The target is a hemerythrin-like domain-containing protein.

Target sequence: MTMTESMTQASNEELIEHILTRYHDTHREQLPELIQLSERVERVHGGHTDCPAGLSAHLTQMADELENHMAKEEKILFPMITRGMIAMAGGPVSVMRHEHDDHGAALEELERLTNGLTLPEGACGSWQRLYQGLSAFRDDLKAHIQTENELLFSRIDGRC

Starting minibinder sequence: SETRRRLEAVQAEMRGLLARLFSPHYHKTEADRQADERRHIRLIPIAHVLAQRLEREERAARQ

The predicted pose of the binder on its target:
């Protein structure tokens, strides 16, 4: 049984615990290091044609917005869901779905700034670690959004 | 019933709090947002208890 198949049949509480540990906690660990690495790459390689200029500012903005988003889920929405307050959760879910669209757009900008996470030939170790970490963060955030939209929020508002 | 009326009042207050908490830029200060947040969090168990009490009362009335 795949993790997705198992989570399809999980209780709301089990699914929420999975989201918190697999995605929310993970993003909080990922982003500070990625911001520091991006600052270093921009500082050291600012003259390079392929320098991802503006990346650290963009990641800082994403981190701020994602933390605000996750806090609303953790402090307000998820407790409502686990207490069975489904009828009242529709408005909050609609807002969270909209913010997920914003996160998707931010990932598109991330890819634009990094030329699709394409390392320049001869890129240094810090540059390599940065793009490897950004790839993992992107994949995790996409899976995070999909899990919430398709597995958890669908139970609240009946949308896919 | 009295339980239903109390539950409906709590739920109406919670809906107002949610509308504010999930509206971008509604709150002028973080302290005002945190006050709404704390109030909503306090109301969750109250609404839960009232809902359970109402269900018990309605079940008893059907028997």
């Amino acid at each position: 049984m795949t993790m997705t198949e198992s989570m399809t049949q999980a209780s709301n509480e089990e699914l929420i615990e999975h989201i918190l540990t697999r995605y929310h906690d993970t993003h909080r660990e990922q982003l500070p290091e990625l911001i520091q690495l991006s600052e270093r790459v921009e500082r050291v390689h600012g003259g390079h044609t392929d320098c991802p200029a503006g990346l650290s500012a963009h990641l800082t903005q994403m981190a701020d917005e994602l933390e605000n988003h996750m806090a609303k889920e953790e402090k307000i929405l998820f407790p409502m869901i686990t207490r069975g307050m489904i009828a009242m959760a529709g408005g909050p879910v609609s807002v969270m779905r909209h913010e997920h669209d914003d996160h998707g757009a931010a990932l598109e900008e991330l890819e634009r700034l990094t030329n699709g996470l394409t390392l320049p030939e001869g890129a240094c170790g810090s540059w390599q670690r940065l793009y490897q970490g950004l790839s993992a963060f992107r994949d995790d955030l996409k899976a995070h959004i999909q899990t919430e939209n398709e597995l958890l929020f669908s139970r609240i508002d009946g949308r896919c | 019933s009295e339980t239903r009326r109390r539950l409906e009042a709590v739920q109406a207050e919670m809906r107002g709090l949610l509308a504010r908490l999930f509206s971008p830029h509604y709150h002028k200060t973080e302290a005002d947002r945190q006050a709404d947040e704390r109030r909503h969090i306090r109301l969750i168990p109250i609404a839960h208890v009232l809902a359970q009490r109402l269900e018990r009362e309605e079940r008893a009335a059907r028997q």

All structures and effects described here come from a structural model and are plausible predictions that no experiment has verified.

## Candidate 1: R15Q

What happens when R15Q removes a positive charge from the binder's first helix?

Result: Predicted binding is essentially unchanged. Glutamine rests against target Met88 just as arginine does, suggesting that this contact does not need the charge. The starting design remains the parent sequence.

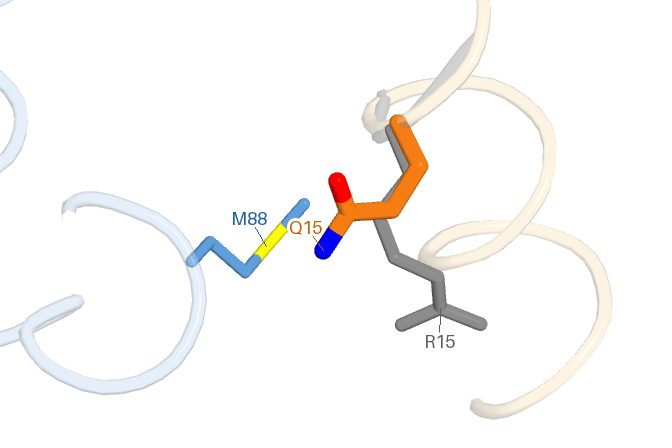
R15Q beside target Met88, with the old side chain in gray, the new one in orange and the target residue in blue. Only one of the repeated predictions is pictured each time, with dashes for its possible hydrogen bonds; the text counts only contacts that most of the models share.

## Candidate 2: F22N

How does the binder respond to F22N, which trades an aromatic ring in helix 1 for a small polar amide?

Result: The candidate scores far below the parent sequence and is dropped. Binder Phe22 contacts target Lys72, Ile76, Pro92, Val95 and Met96, whereas the asparagine variant cannot be placed reliably on the target. Asparagine is probably too short and polar for this largely hydrophobic patch.

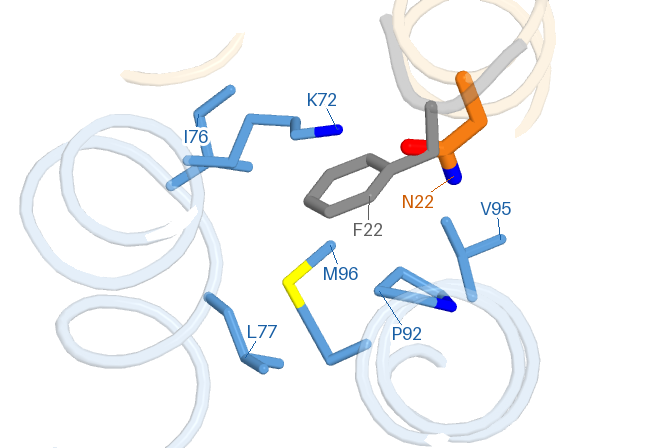
F22N laid onto the parent sequence's pose, among target Lys72, Ile76, Pro92, Val95 and Met96.

## Candidate 3: Q11K

What does adding a positive charge to helix 1 with Q11K do?

Result: The candidate scores level with the parent sequence, which stays in place. Both glutamine and lysine lie against target Met88, and the charge finds no evident partner.

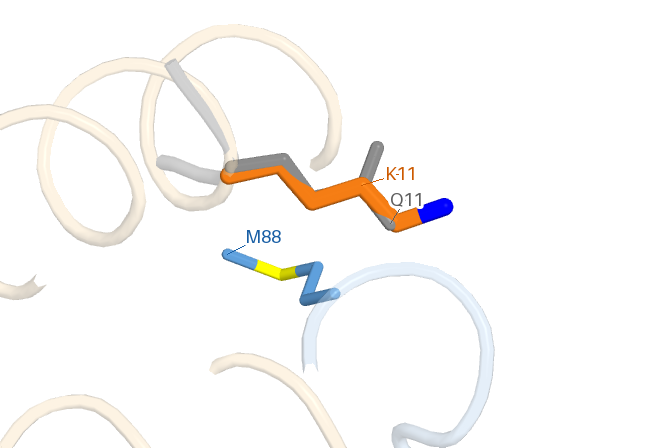
Q11K next to target Met88.

## Candidate 4: F22M

What if F22M replaces the ring with a flexible, nonpolar side chain?

Result: The modelled interface improves, and this becomes the parent sequence. Binder Met22 retains target Ile76, Pro92 and Val95 but gives up Lys72 and Met96. On helix 2, binder His40 now touches target Ile76 and hydrogen-bonds to its backbone, while binder Ile41 reaches target Pro79. Methionine may cover the hydrophobic patch while letting the second helix settle closer.

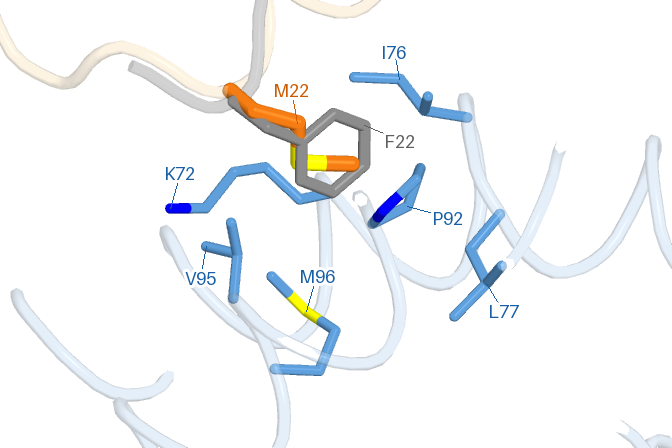
F22M among target Lys72, Ile76, Pro92, Val95 and Met96.

## Candidate 5: H27Y

What is the effect of H27Y, in the binder's loop?

Result: This is a much poorer predicted binder, so the parent sequence stands. Neither histidine nor tyrosine makes a lasting contact with the target. Elsewhere, binder His40 loses its hydrogen bond to target Ile76, and binder Ile41 and Ile44 part from target Pro79 and Met80, respectively. The loop may influence how helix 2 sits, but the contacts do not show how.

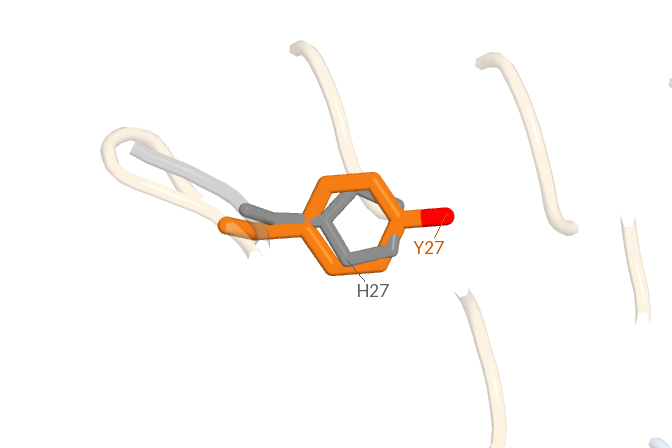
H27Y, with no target residue near enough to be drawn.

## Candidate 6: R15Y/L18F/E37D

How does R15Y/L18F/E37D fare, with two new rings in helix 1 and a shorter acid in helix 2?

Result: It scores far below the parent sequence and is discarded. Before the change, binder Arg15 grazes target Met88, binder Leu18 sits against target Met80 and Pro92, and binder Glu37 meets target Lys75. Afterwards, no dependable binding arrangement emerges. Crowding by Phe18 is possible, but no single substitution can be blamed.

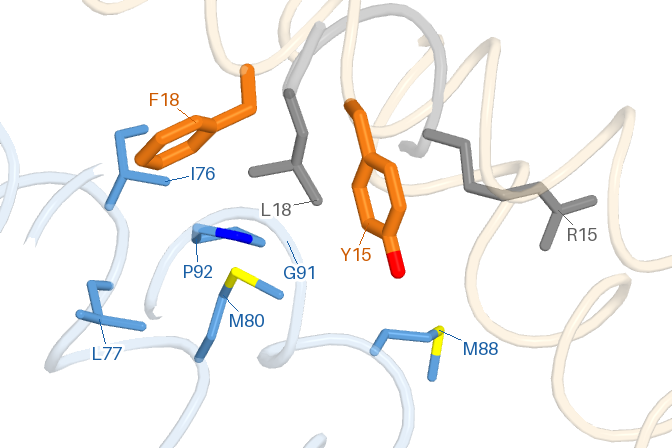
L18F and R15Y near target Ile76, Met80, Met88 and Pro92.

## Candidate 7: L18M/M22F/H27Y

What comes of L18M/M22F/H27Y, which puts methionine at position 18, restores Phe22 and revisits the loop tyrosine?

Result: The combination is predicted to boost binding, and all three substitutions enter the parent sequence. Binder Met18 keeps leucine's contacts with target Met80 and Pro92 and adds Ile76 and Met88. Binder Phe22 regains target Lys72 and Met96, and binder His48 comes to rest on target Arg83. In exchange, binder Met14 leaves target Met85, binder Leu21 loosens from target Ile76, and binder His40 loses its hydrogen bond.

The wider reach of Met18 is a plausible contributor, although it is not tested alone. Tyr27 still has no stable target contact, and its earlier cost is either absent or outweighed here.

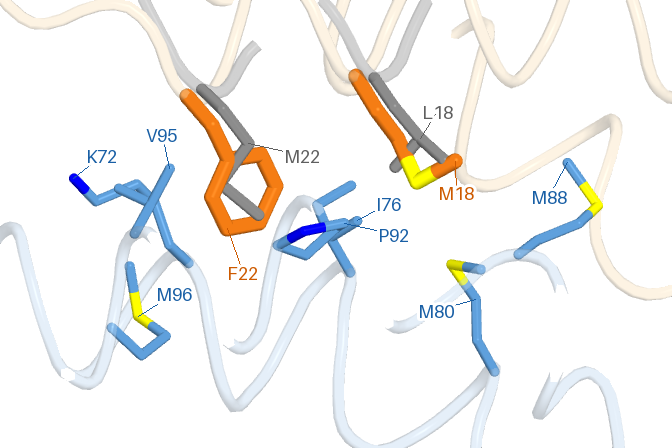
M22F and L18M against target Lys72, Ile76, Met80, Met88, Pro92, Val95 and Met96.

## Candidate 8: H40F

What happens when H40F puts a larger, nonpolar ring on helix 2?

Result: The modelled interface deteriorates sharply, and the substitution is not kept. Binder Phe40 touches target Ile76 and Met80, as histidine does, but its neighbours shift. Binder Met18 loses target Ile76 and binder Ile44 loses target Met80, while binder Met14 and Leu21 recover target Met85 and Ile76, respectively. The bulkier ring may disturb the surrounding fit.

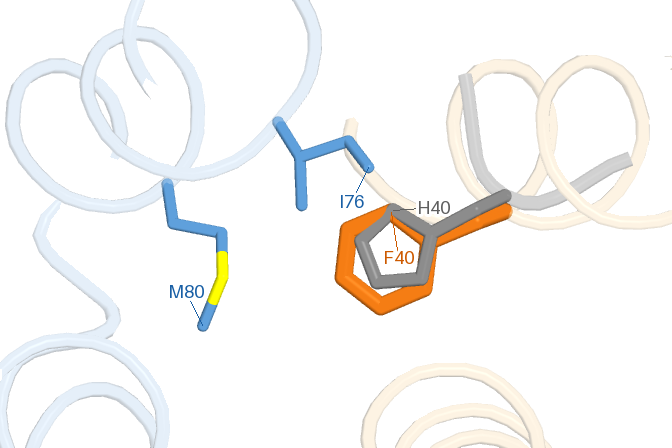
H40F beside target Ile76 and Met80.

## Candidate 9: F22V/I44A/P45G

What follows from F22V/I44A/P45G, which places smaller residues on both helices?

Result: The candidate is a far poorer predicted binder and is set aside. It docks differently: binder Val22 lies against target Ala71, Lys72, Lys75 and Ile76, away from Pro92, Val95 and Met96. Binder position 44 moves from target Met80 and Met85 to Met88, and position 45 brushes target Met88 instead of Arg83. Lost hydrophobic bulk and glycine's flexibility could both contribute, but their effects cannot be separated.

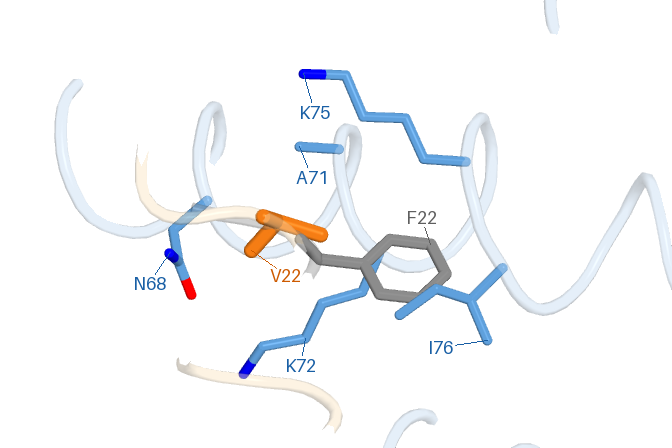
F22V with the old binder laid onto the new pose, near target Asn68, Ala71, Lys72, Lys75 and Ile76.

## Candidate 10: I41V

What does trimming one carbon from a helix 2 side chain with I41V do?

Result: Predicted binding holds steady, and the parent sequence is retained. Binder Ile41 leans on target Lys75, whereas valine only skims Lys75 and Ile76. Close packing here seems to contribute little.

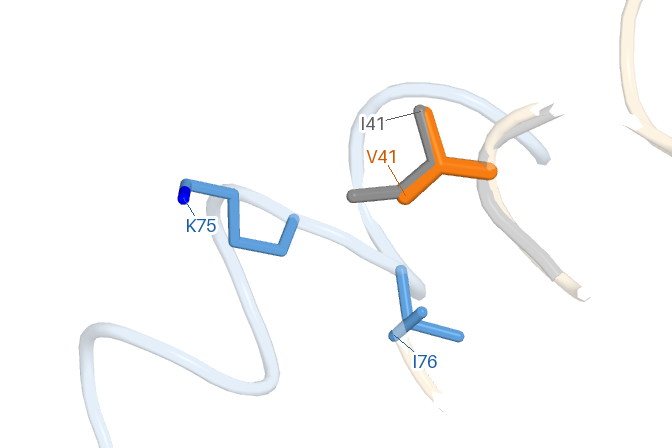
I41V near target Lys75 and Ile76.

## Candidate 11: I44F

How does I44F, exchanging a branched side chain in helix 2 for a ring, affect the design?

Result: It is predicted to diminish binding greatly, so Ile44 stays. Binder Phe44 adds target Pro79 and Arg83 to the existing Met80 and Met85 contacts, and binder Met14 and Leu21 also gain contacts. However, binder His48 loses both its packing against target Arg83 and its hydrogen bond to that residue's backbone, and binder His40 loses target Met80. The ring seems to displace interactions worth more than those it makes.

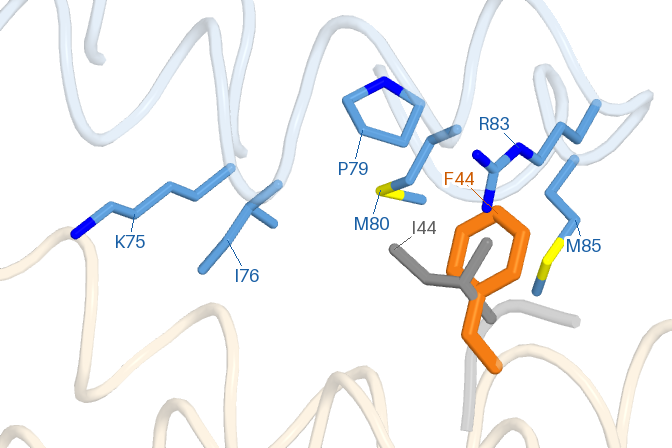
I44F among target Pro79, Met80, Arg83 and Met85.

## Candidate 12: L21M

What if L21M gives helix 1 a longer, unbranched side chain?

Result: The candidate scores below the parent sequence and is not adopted. Binder Leu21 only grazes target Lys72 and Ile76, while methionine makes fuller contact with Ile76. These contacts do not explain the decline.

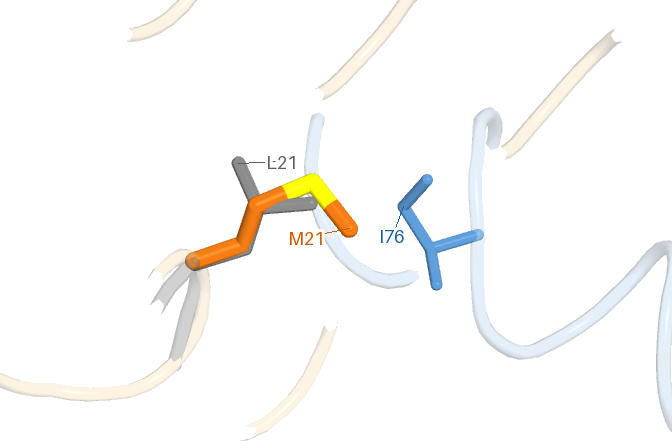
L21M beside target Ile76.

## Candidate 13: F22Y

What is the effect of adding a hydroxyl to the binder's ring with F22Y?

Result: The modelled interface deteriorates, and Phe22 stays. Tyrosine keeps the contacts with target Lys72, Ile76, Pro92, Val95 and Met96 and adds a hydrogen bond to the Lys72 backbone. That bond may not repay the cost of taking a hydroxyl out of water and into hydrophobic surroundings.

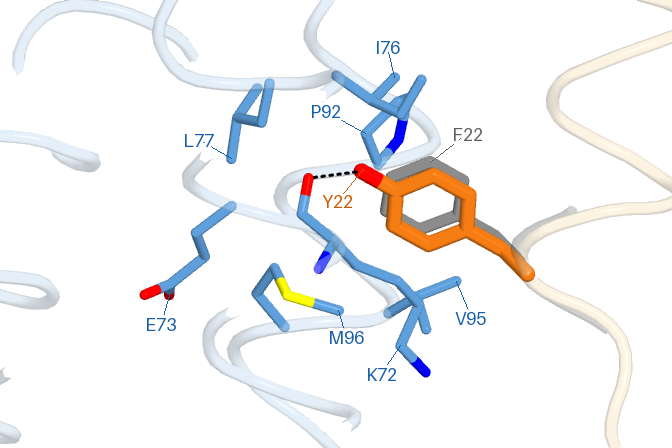
F22Y among target Lys72, Ile76, Pro92, Val95 and Met96.

## Candidate 14: E37M

How does the design respond when E37M makes an acidic position in helix 2 nonpolar?

Result: It scores about the same, leaving the parent sequence unchanged. Binder Met37 keeps glutamate's contact with target Lys75, and both it and binder Leu21 now pack against target Ile76. Binder His48 loses its hydrogen bond to target Arg83, so gains and losses may cancel.

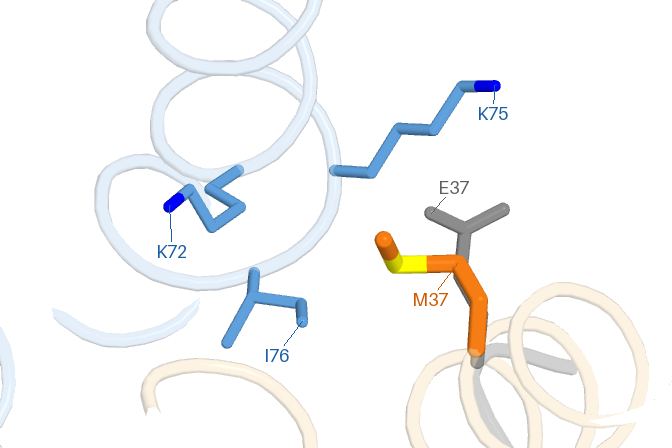
E37M near target Lys72, Lys75 and Ile76.

## Candidate 15: H40L

What happens when H40L replaces a polar ring in helix 2 with a branched aliphatic side chain?

Result: This is a better predicted binder and becomes the parent sequence. Binder Leu40 keeps histidine's contact with target Ile76 but not Met80. Binder Ile44 now reaches target Ile76, while binder Met18 lets go of it. Given the outcome of H40F, the site appears to favor a nonpolar side chain only if it is compact.

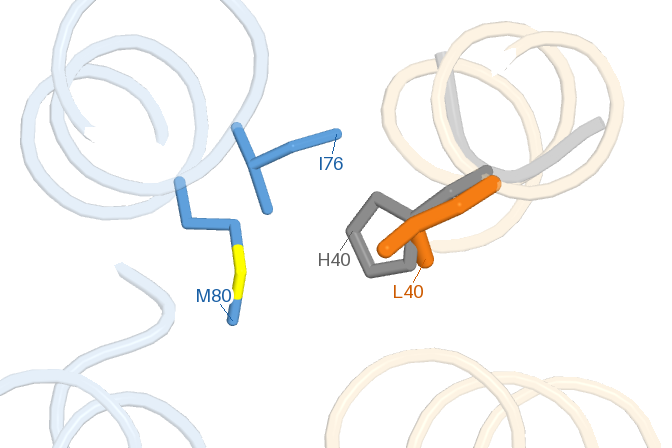
H40L beside target Ile76 and Met80.

## Candidate 16: Q11E

What does a negative charge in helix 1, introduced by Q11E, do?

Result: Predicted binding is about the same, and Gln11 is retained. Glutamate touches target Met88, as glutamine and lysine do, so this contact seems indifferent to charge.

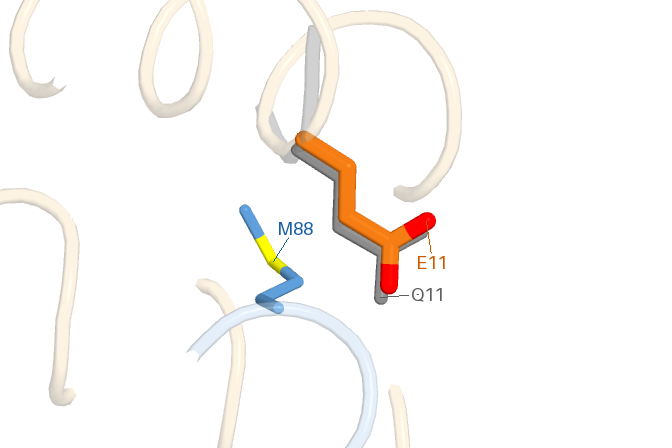
Q11E next to target Met88.

## The final design

Candidate 15 is the best overall. It carries L18M/H27Y/H40L relative to the starting design and scores far above it, with a confidently modelled interface.

Final sequence: SETRRRLEAVQAEMRGLMARLFSPHYYKTEADRQADERRLIRLIPIAHVLAQRLEREERAARQ

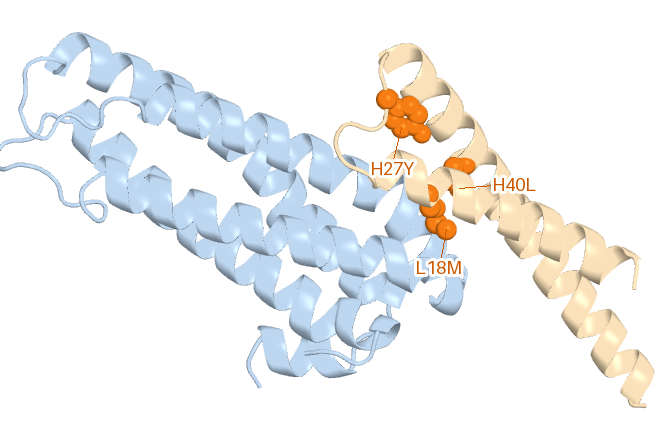
The final complex, with the target in pale blue, the binder in pale orange and the L18M/H27Y/H40L side chains as orange spheres.

## What this target wants from a binder

The predictions favor hydrophobic side chains of well-matched size on both helices. On helix 1, binder Phe22 covers target Lys72, Ile76, Pro92, Val95 and Met96, and binder Met18 covers target Met80, Met88 and Pro92. Position 22 needs a sizeable nonpolar residue: methionine scores above phenylalanine alongside Leu18, while the best design pairs phenylalanine with Met18.

On helix 2, the predictions favor aliphatic residues, with binder Leu40 on target Ile76 and binder Ile44 across target Ile76, Met80, Arg83 and Met85. Polar contacts flank them: binder His48 hydrogen-bonds to the backbone of target Arg83, and binder Glu37 forms a salt bridge with target Lys75, although methionine does about as well there in an earlier parent sequence. Binder positions 11, 15 and 41 tolerate the single substitutions tried.

The predictions argue against polar groups at binder position 22, phenylalanine at 40 or 44, methionine at 21, and shrinking 22, 44 and 45 together. Loop substitutions also call for care, since they can alter predicted binding without any steady contact with the target.